Editing a minibinder against an alphaproteobacterial DUF1176 protein

The target was a DUF1176 domain-containing protein from Alphaproteobacteria.

Target sequence: MRSAAIAAVMLGILQGPALAEDAYLDDRSSPEALLQSLYNAINRKEYARAYDYFATPPAKDLEAYQKGYEDTQNVGVITGTPTAEGAAGSTYYQIPVAIRATATDGSERVFSGCYTLRLSNPQVQGSPYKPLHIEKASMKAAEGELTDVLPAQCGDGGEPAAADTVLAAAKALFKAVYANSCTLPAEDMEQPQSYAVPFNYSYDSEDTPKREARLFRFYCDRGAYNEMHVYLLANEEGGVSIVDFATPELDVQYEDGNSDGKVEDMRIIGYTAQDQLVNSDFDLDTLTITSHAKWRGVGDASSSGMWIFREGRFTLVKYEVDASYNGEIDPVTVLDYHTGP

Starting binder: MVKVKLVDGELEVDLEKLELIYEGENVKIYYDEELDAVYFYNKNTGKVGVFDFKGNPPFPVEEVKKDIEELKKTGELPPIFKRLLRKLKKFL

This is the structural model for those sequences.
Amino acid sequence: MRSAAIAAVMLGILQGPALAEDAYLDDRSSPEALLQSLYNAINRKEYARAYDYFATPPAKDLEAYQKGYEDTQNVGVITGTPTAEGAAGSTYYQIPVAIRATATDGSERVFSGCYTLRLSNPQVQGSPYKPLHIEKASMKAAEGELTDVLPAQCGDGGEPAAADTVLAAAKALFKAVYANSCTLPAEDMEQPQSYAVPFNYSYDSEDTPKREARLFRFYCDRGAYNEMHVYLLANEEGGVSIVDFATPELDVQYEDGNSDGKVEDMRIIGYTAQDQLVNSDFDLDTLTITSHAKWRGVGDASSSGMWIFREGRFTLVKYEVDASYNGEIDPVTVLDYHTGP
Amino acid sequence: MVKVKLVDGELEVDLEKLELIYEGENVKIYYDEELDAVYFYNKNTGKVGVFDFKGNPPFPVEEVKKDIEELKKTGELPPIFKRLLRKLKKFL
């Protein structure tokens, strides 16, 4: 009872979640594997092994290196796709890296950048053999998820290309909302068109620099002759949202009360918010999205819309309909406000 | 392979890879479930028309799918397909 009562209190007070020790990994066969092995060594507190992955010492000595990690509980790592370049008897690799360091107090810091790795050509090496090793690292503090801060690539000098975190956020939102309702293959849907869109608010002065939004057109679905698109917009405040398009709802009256007859009357009876457009395109010169939905393949029945980018949002300004199915291309304008951005 | 005329080009389609859902005296009807598209083949001219139901408000996809299932069971053209065929006659 004496030890059990004290141990229960001490266990209750002293216990936090225990982190499992990583399995040993020492793999120099690829750039990715080497970096995984580096941080595996750090997480296992095998600082001599971590130190030895560097061609040039990463610190004054091993003791200084170990001291630099004294407040680190764990480091998570992801890597990007390495690039390779041959030079004077060596292969140099540049590889994007992002890490999350969890301190012993539970706080987290994120870093991203590039590692430069070197493999001397085995045919020109002497004894002892020098396997793949780290030449240098260029890592900077970053904010966000690892996949968002990972550089897209590393330049020949190991300079990171800035990650397009807005594009990454747009892809993530599109996937979260449309993965089950869009039917195109994932690779098609992961290649949106991207635009940097200049605009102003009506309260901006002539001296206010042009503001910039980011617009993304995603492929969602395809029929035999219609293609469906979804638009995502990032405003200056960094949020990505789905664009909804005001779309006229029509009442078409045909002769004899069926769609085989001539169009007797056509009127707008309301508007719906549509998050998909058919056969749409964005024109950066006019800041305009147009759509053209074919009601049949020969195109003699259709609807077309025009939305302009104004005040940081898309506004319906024109809509045309040909409901006739008569073999002629003769659309009727059902609204046109004649306004621009 | 057959050619289907569109307003801005042509589409080549291998009808032998599509499900035949109706055959009448003058027309065959094929269905592509992946595209939600129906092809009308004129047996006399060899011309083909197409209607695409996906993402197009005039043709609600789920109602068309129900009509296709009923067509397969009964062999009778649903009213919407009769209307679509009449609309295509000028071009087939």
């Amino acid at each position: 009872m004496r030890s059990a009562a004290i141990a229960a209190v001490m266990l209750g007070i002293l216990q936090g979640p225990a982190l499992a020790e990583d399995a040993y990994l020492d793999d120099r066969s690829s750039p990715e594997a080497l970096l995984q092995s580096l941080y595996n060594a750090i997480n296992r507190k095998e600082y001599a092994r971590a130190y030895d992955y560097f061609a040039t010492p990463p610190a004054k000595d091993l003791e200084a290196y170990q001291k630099g990690y004294e407040d680190t509980q764990n480091v998570g790592v992801i890597t990007g796709t390495p690039t390779a370049e041959g030079a004077a008897g060596s292969t140099y690799y540049q590889i994007p890296v992002a890490i999350r360091a969890t301190a012993t107090d539970g706080s987290e810091r994120v870093f991203s950048g590039c590692y430069t790795l070197r493999l001397s050509n085995p045919q020109v090496q002497g004894s002892p053999y020098k396997p793949l090793h780290i030449e240098k690292a260029s890592m900077k503090a970053a904010e966000g998820e690892l996949t968002d801060v990972l550089p897209a690539q590393c330049g020949d000098g190991g300079e990171p290309a800035a990650a397009d975190t807005v594009l990454a956020a747009a892809k993530a939102l599109f996937k979260a909302v449309y993965a089950n309702s869009c039917t195109l293959p994932a690779e098609d849907m992961e290649q949106p068109q991207s635009y940097a869109v200049p605009f102003n608010y009506s309260y901006d002065s002539e001296d206010t620099p042009k503001r910039e939004a980011r617009l993304f057109r995603f492929y969602c679905d395809r029929g035999a002759y219609n293609e469906m698109h979804v638009y995502l917009l990032a405003n200056e405040e960094g949020g990505v949202s789905i664009v909804d398009f005001a779309t006229p709802e029509l009442d078409v009256q045909y002769e004899d009360g069926n769609s085989d007859g001539k169009v007797e009357d056509m009127r707008i009876i309301g508007y719906t918010a549509q998050d998909q457009l058919v056969n749409s395109d964005f024109d950066l010169d006019t800041l305009t999205i147009t759509s053209h939905a074919k009601w049949r393949g020969v195109g003699d029945a259709s609807s077309s819309g025009m939305w302009i980018f104004r005040e940081g949002r898309f506004t319906l300004v024109k809509y045309e309909v040909d409901a006739s199915y008569n073999g002629e291309i003769d659309p009727v304008t059902v609204l046109d406000y004649h306004t621009g951005p | 392979m057959v050619k289907v005329k569109l307003v801005d080009g042509e589409l080549e389609v291998d009808l032998e890879k599509l499900e035949l859902i109706y055959e009448g005296e003058n027309v065959k009807i094929y269905y592509d479930e992946e595209l939600d598209a129906v092809y009308f083949y004129n047996k006399n001219t060899g011309k083909v028309g197409v209607f695409d139901f996906k993402g197009n408000p005039p043709f609600p996809v789920e109602e068309v799918k129900k009509d296709i299932e009923e067509l397969k069971k009964t062999g009778e053209l649903p009213p919407i397909f009769k209307r679509l065929l009449r609309k295509l006659k000028k071009f087939l």

All structures and binding changes described here were predicted by computer, and none was measured experimentally.

Mutant 1 was p.Phe51Pro + p.Phe91Tyr. In the starting binder, Phe51 lay against target Arg296, and Phe91 against target Arg296, Val298 and Gly327. Predicted binding was weaker, so the starting design remained the current lead. No reliable complex emerged. Proline may have disrupted the strand carrying position 51, but the two edits were not tested separately.

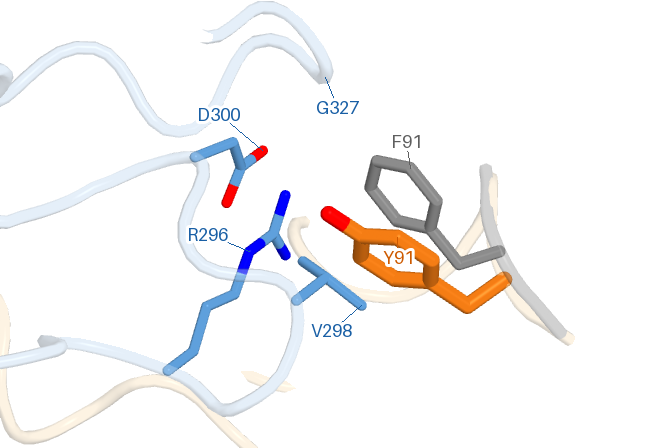
The p.Phe91Tyr edit overlaid on the earlier pose, with the old side chain gray, the new one orange, and target Arg296, Val298, Asp300 and Gly327 blue. Only one of the repeated predictions is pictured each time, with dashes for its possible hydrogen bonds; the text counts only contacts that most of the models share.

Mutant 2 combined p.Leu11Trp + p.Lys87Val. Leu11 touched target Ala224, while Lys87 met target Tyr325 and hydrogen-bonded through its backbone to target Arg296. The pair came out behind in the prediction. Its placement was uncertain, though either a bulky tryptophan in a strand or valine, a poor helix former, in the second helix could have been responsible.

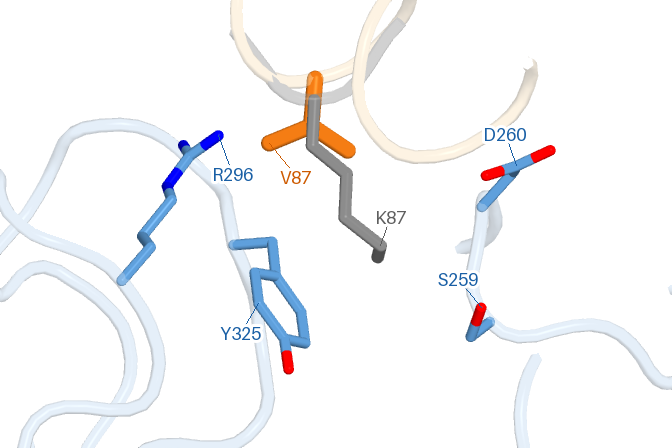
The p.Lys87Val edit on the earlier pose, near target Ser259, Arg296 and Tyr325.

Mutant 3 carried only p.Phe51Gln, replacing the ring beside target Arg296. The predicted gain was large, and this became the current lead. Gln51 kept that contact and added hydrogen bonds to target Tyr225 and the Trp295 backbone. Nearby, binder Pro57 took over from Asn56 against target Trp295. The amide probably satisfied polar groups that a phenyl ring could only cover.

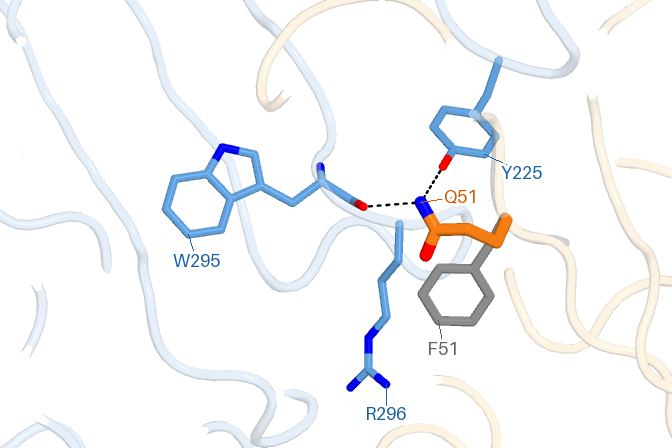
The p.Phe51Gln edit among target Tyr225, Trp295 and Arg296.

Mutant 4 introduced p.Val7Glu + p.Pro58Glu, both in loops. Val7 only grazed target Val298, and Pro58 had no consistent partner. Predicted binding was stronger, and both edits were carried forward. Glu7 hydrogen-bonded to target His292, paired backbone to backbone with Gly297, and lay along Val298, Gly299 and Ile329. Glu58 touched target Trp295 and hydrogen-bonded to Tyr325. Binder Asn56 gained a hydrogen bond to the target Trp295 backbone, while binder Val50 lost its backbone bond to Gly297. The wider polar network plausibly helped, though neither glutamate could be credited alone.

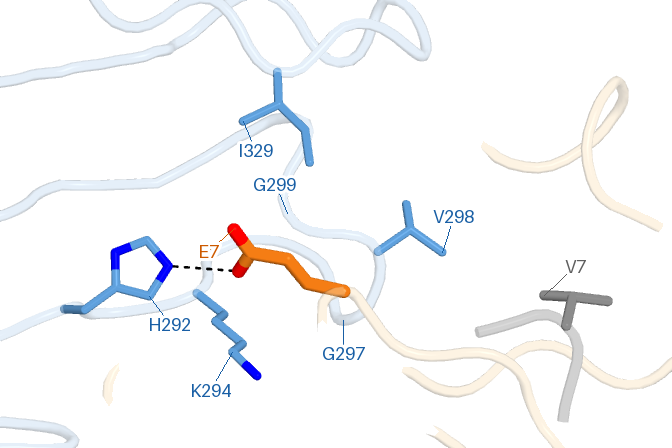
The p.Val7Glu edit near target His292, Gly297, Val298 and Ile329, with the old binder overlaid on the new pose.

Mutant 5 was p.Leu35Thr + p.Lys54Glu. Leu35 covered target Arg222, Gly223 and Ala224. Lys54 formed a salt bridge with target Asp221, touched Met228, and hydrogen-bonded to Arg222 and Asn226. The predicted effect was negative. The smaller Thr35 reached only Gly223, and Glu54 put a negative charge beside Asp221, so lost packing and repulsion may both have contributed.

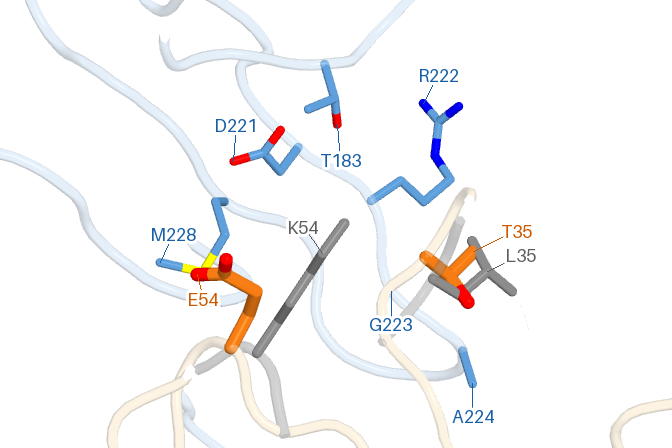
The p.Leu35Thr + p.Lys54Glu edits with target Asp221, Arg222, Gly223, Ala224 and Met228.

Mutant 6 paired p.Gly55Val + p.Leu88Phe. Gly55 just brushed target Asn226, Met228, Val278 and Ala293, and Leu88 rested on target Arg296. This mutant came out ahead in the prediction and became the current lead. Val55 settled against Val278 and Ala293, while Phe88 kept the Arg296 contact. Binder Asp52 and Glu58 gained hydrogen bonds to target Asn226 and Ser259, respectively, although binder Lys54 lost those to Arg222 and Asn226. Filling a small hydrophobic patch was a likely benefit, but an aromatic ring beside arginine could also have mattered.

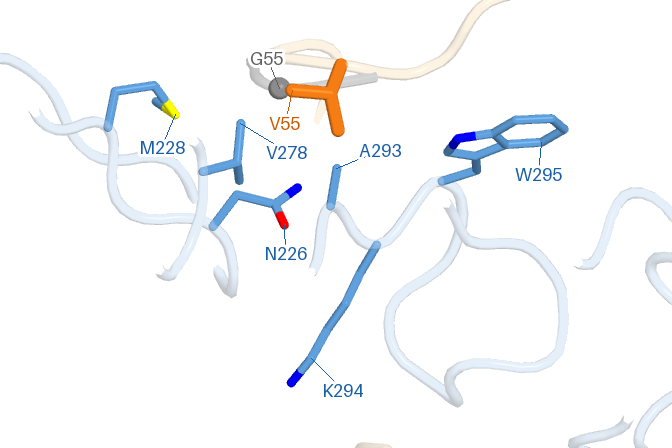
The p.Gly55Val edit with target Asn226, Met228, Val278 and Ala293.

Mutant 7 had p.Lys87Gln alone. Lys87 now hydrogen-bonded to both the side chain and backbone of target Ser259, besides contacting Arg296 and Tyr325. Predicted binding was much weaker. Gln87 kept all but the bond to the Ser259 backbone, yet the binder shifted and its Glu7 lost target His292 and Val298. Lysine's reach and charge, near target Asp260, may have helped set the binder's orientation.

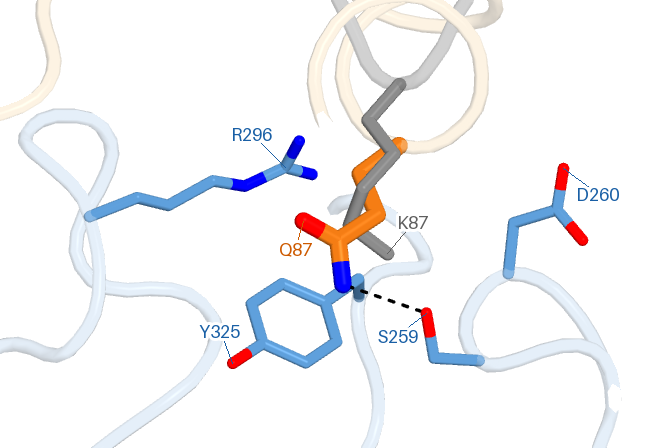
The p.Lys87Gln edit beside target Ser259, Asp260, Arg296 and Tyr325.

Mutant 8 was p.Phe53Leu + p.Asn56Asp. Phe53 made no lasting target contact, whereas Asn56 hydrogen-bonded to the target Trp295 backbone. The result was a large predicted loss. With no dependable pose, contacts could not show which edit mattered, although aspartate lacks asparagine's side-chain hydrogen-bond donor.

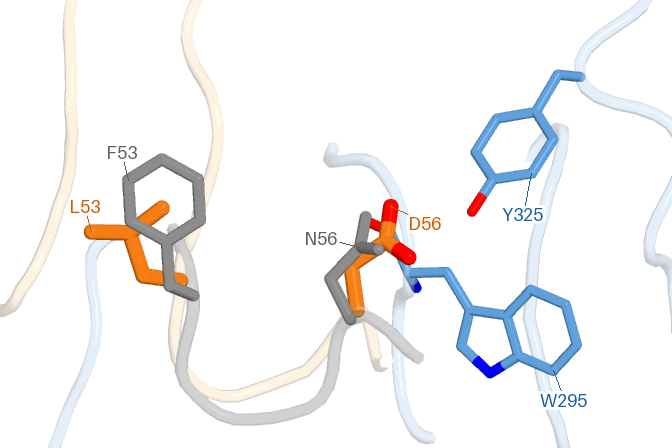
The p.Phe53Leu + p.Asn56Asp edits on the earlier pose, with target Trp295 and Tyr325.

Mutant 9 isolated p.Asn56Asp, changing the amide bonded to target Trp295 into a carboxylate. It came out far behind in the prediction. Asp56 found no stable partner, the binder moved, and its Glu7 lost target His292 and Lys294. The carboxylate presumably could not replace the amide's backbone bond, and here nothing compensated.

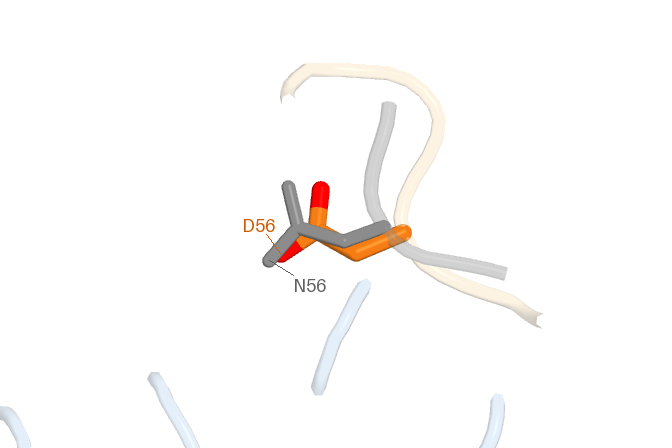
The p.Asn56Asp edit, with the old binder overlaid on the new pose and no target residue near enough to draw.

Mutant 10 applied p.Lys54Glu by itself. Lys54 formed its salt bridge with target Asp221 and lay against Arg222, Gly223 and Met228. The predicted effect was strongly negative. The binder could not be placed reliably, but turning attraction to Asp221 into repulsion would fit both this result and mutant 5.

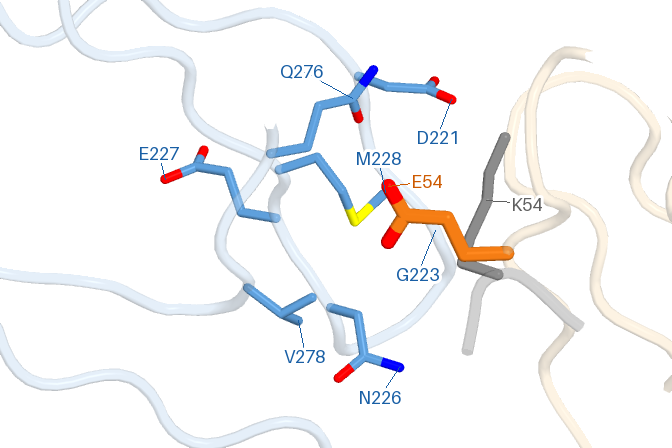
The p.Lys54Glu edit on the earlier pose, near target Asp221, Gly223 and Met228.

Mutant 11 combined p.Val48Ala + p.Asn56Asp. Val48 sat in a strand without a regular target partner, and Asn56 held the target Trp295 backbone. Predicted binding was about unchanged, and the current lead stayed. This time Asp56 leaned on Trp295 and hydrogen-bonded to target Tyr325, and binder Val55 also reached Trp295. The smaller Ala48 may have let the loop settle differently, though the contacts did not show how.

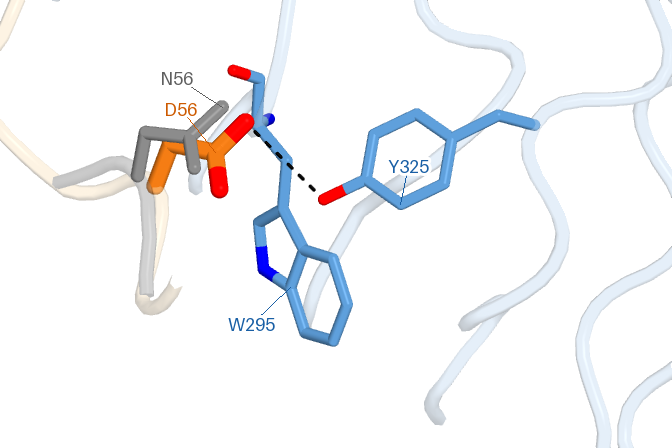
The p.Asn56Asp edit beside target Trp295 and Tyr325.

Mutant 12 was p.Asn56Asp + p.Leu84Met, changing the same partner of target Trp295 along with a helix residue that had no persistent target contact. Predicted binding was far weaker. Neither new side chain engaged the target, and the pose shifted, parting binder Glu7 from target Val298 and Ile329. As in mutant 9, Asp56 apparently went uncompensated.

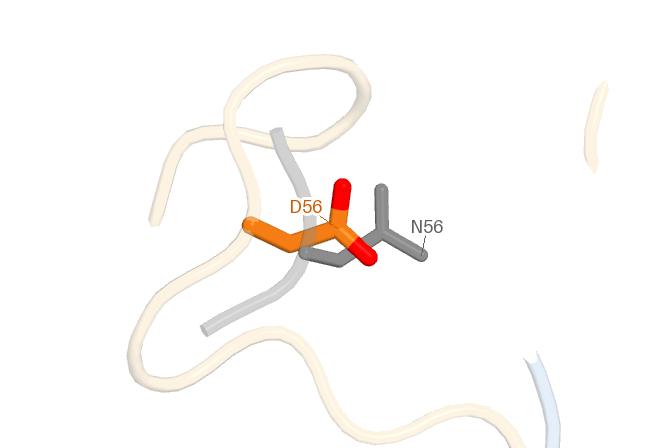
The p.Asn56Asp edit, with the old binder laid over the new pose and no target residue within drawing range.

Mutant 13 introduced p.Pro57Glu + p.Glu58Tyr. Pro57 rested on target Trp295, and Glu58 hydrogen-bonded to target Ser259. A large predicted loss followed. Glu57 had no steady partner, Tyr58 touched Trp295 instead of Ser259, and binder Asn56 lost its bond to Trp295. Removing proline may have loosened the loop, but tyrosine could have shared the blame.

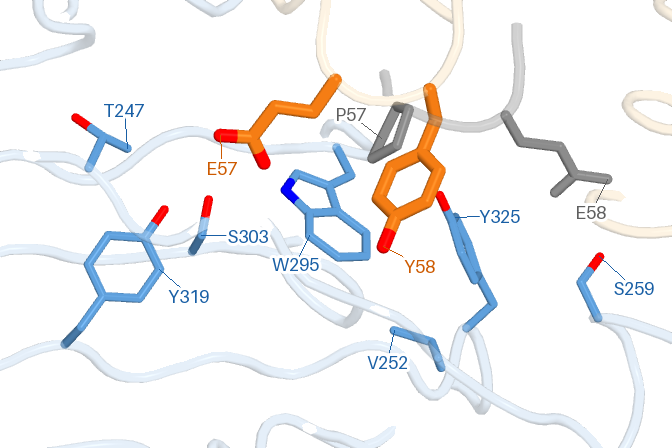
The p.Pro57Glu + p.Glu58Tyr edits with target Ser259, Trp295 and Tyr325.

Mutant 14 carried p.Val55Lys, at the residue nestled against target Val278 and Ala293. It finished well behind the current lead in the prediction. There was no trustworthy complex to inspect, but a long, charged side chain was probably a poor match for that small nonpolar patch.

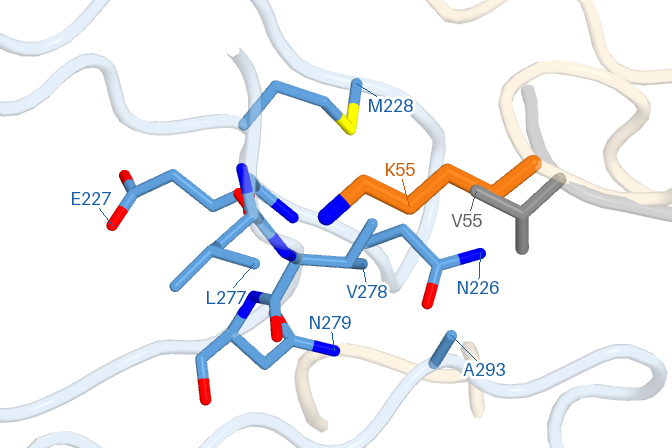
The p.Val55Lys edit on the earlier pose, near target Met228, Val278 and Ala293.

Mutant 15 was p.Asp8Asn, at a loop residue forming a salt bridge with target Lys294. The predicted effect was roughly neutral, and the edit was not kept. Asn8 only skimmed Lys294, and binder Glu7 lost its packing against target His292. The salt bridge seemingly contributed little, as is common for charge pairs exposed to water.

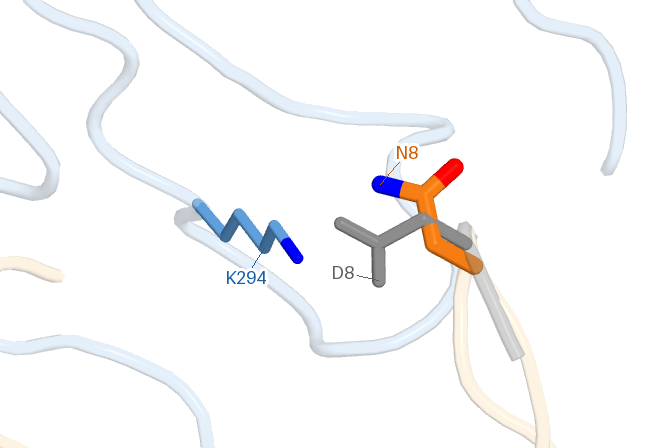
The p.Asp8Asn edit beside target Lys294.

Mutant 16 joined p.Asn56Asp + p.Lys87Gln. Asn56 bonded to target Trp295, and Lys87 contacted target Ser259, Arg296 and Tyr325. The predicted loss was large. No convincing pose formed. Each edit had been costly alone, and evidently neither made up for the other.

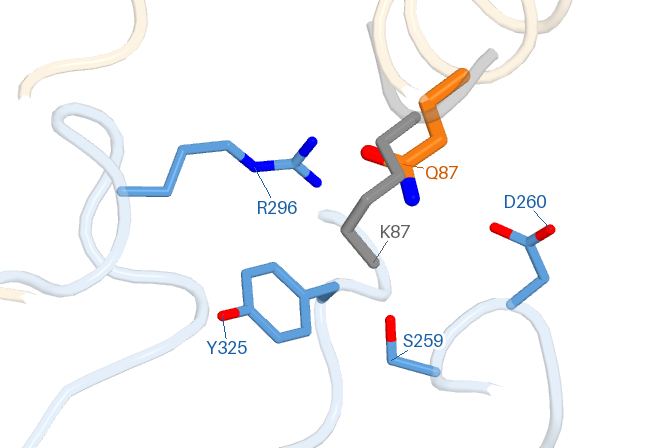
The p.Lys87Gln edit on the earlier pose, with target Ser259, Asp260, Arg296 and Tyr325.

Mutant 17 had only p.Pro57Met, replacing the ring against target Trp295. Predicted binding was weaker. Met57 still touched Trp295, but binder Asn56 lost its hydrogen bond there, as in mutant 13. Proline's rigidity probably helped position its neighbor.

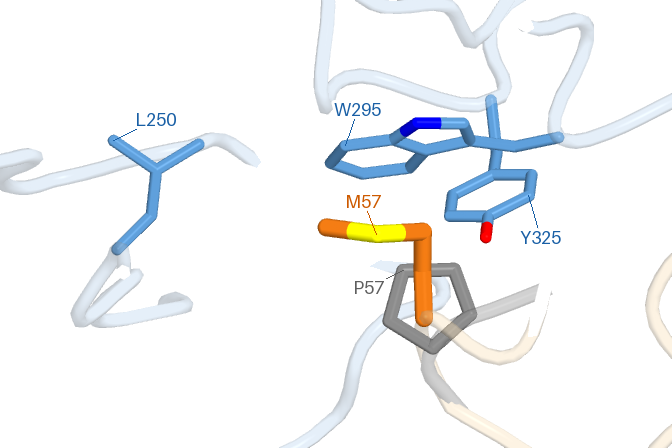
The p.Pro57Met edit with target Leu250, Trp295 and Tyr325.

The best design overall was mutant 6, which carried p.Val7Glu + p.Phe51Gln + p.Gly55Val + p.Pro58Glu + p.Leu88Phe. Its predicted binding was far stronger than that of the starting binder, and its interface was modelled with confidence.

Final binder: MVKVKLEDGELEVDLEKLELIYEGENVKIYYDEELDAVYFYNKNTGKVGVQDFKVNPEFPVEEVKKDIEELKKTGELPPIFKRLLRKFKKFL

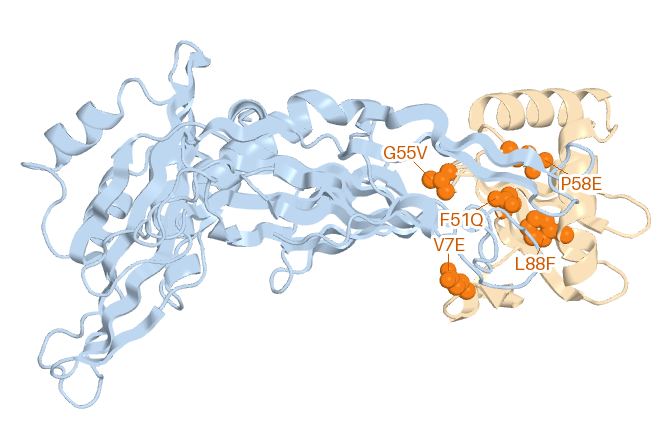
The whole final complex, with the target pale blue, the binder pale orange, and side chains that differ from the start as orange spheres.

Against this target, the predictions favored an interface centered on binder residues 51 to 58. The clearest gain came from Gln51, an amide bonding to target Tyr225 and the Trp295 backbone. Binder Asp52, never edited, hydrogen-bonded to the target backbone from Ala224 to Asn226. The following loop did best with a positive Lys54 opposite target Asp221, a compact hydrophobic Val55 against target Val278 and Ala293, and a hydrogen-bond donor at 56 with a rigid proline at 57 beside target Trp295.

Around that center, the predictions favored binder Lys87 at target Ser259. They also supported Glu7 along target His292 and Gly297 to Gly299, Glu58 at target Ser259, and Phe88 on target Arg296, though these arrived only in paired edits. The charge on binder Asp8 appeared dispensable. The predictions argued against an acid at binder position 54, lysine at 55, replacing Pro57 or Lys87, and aspartate at 56, which was tolerated only alongside p.Val48Ala.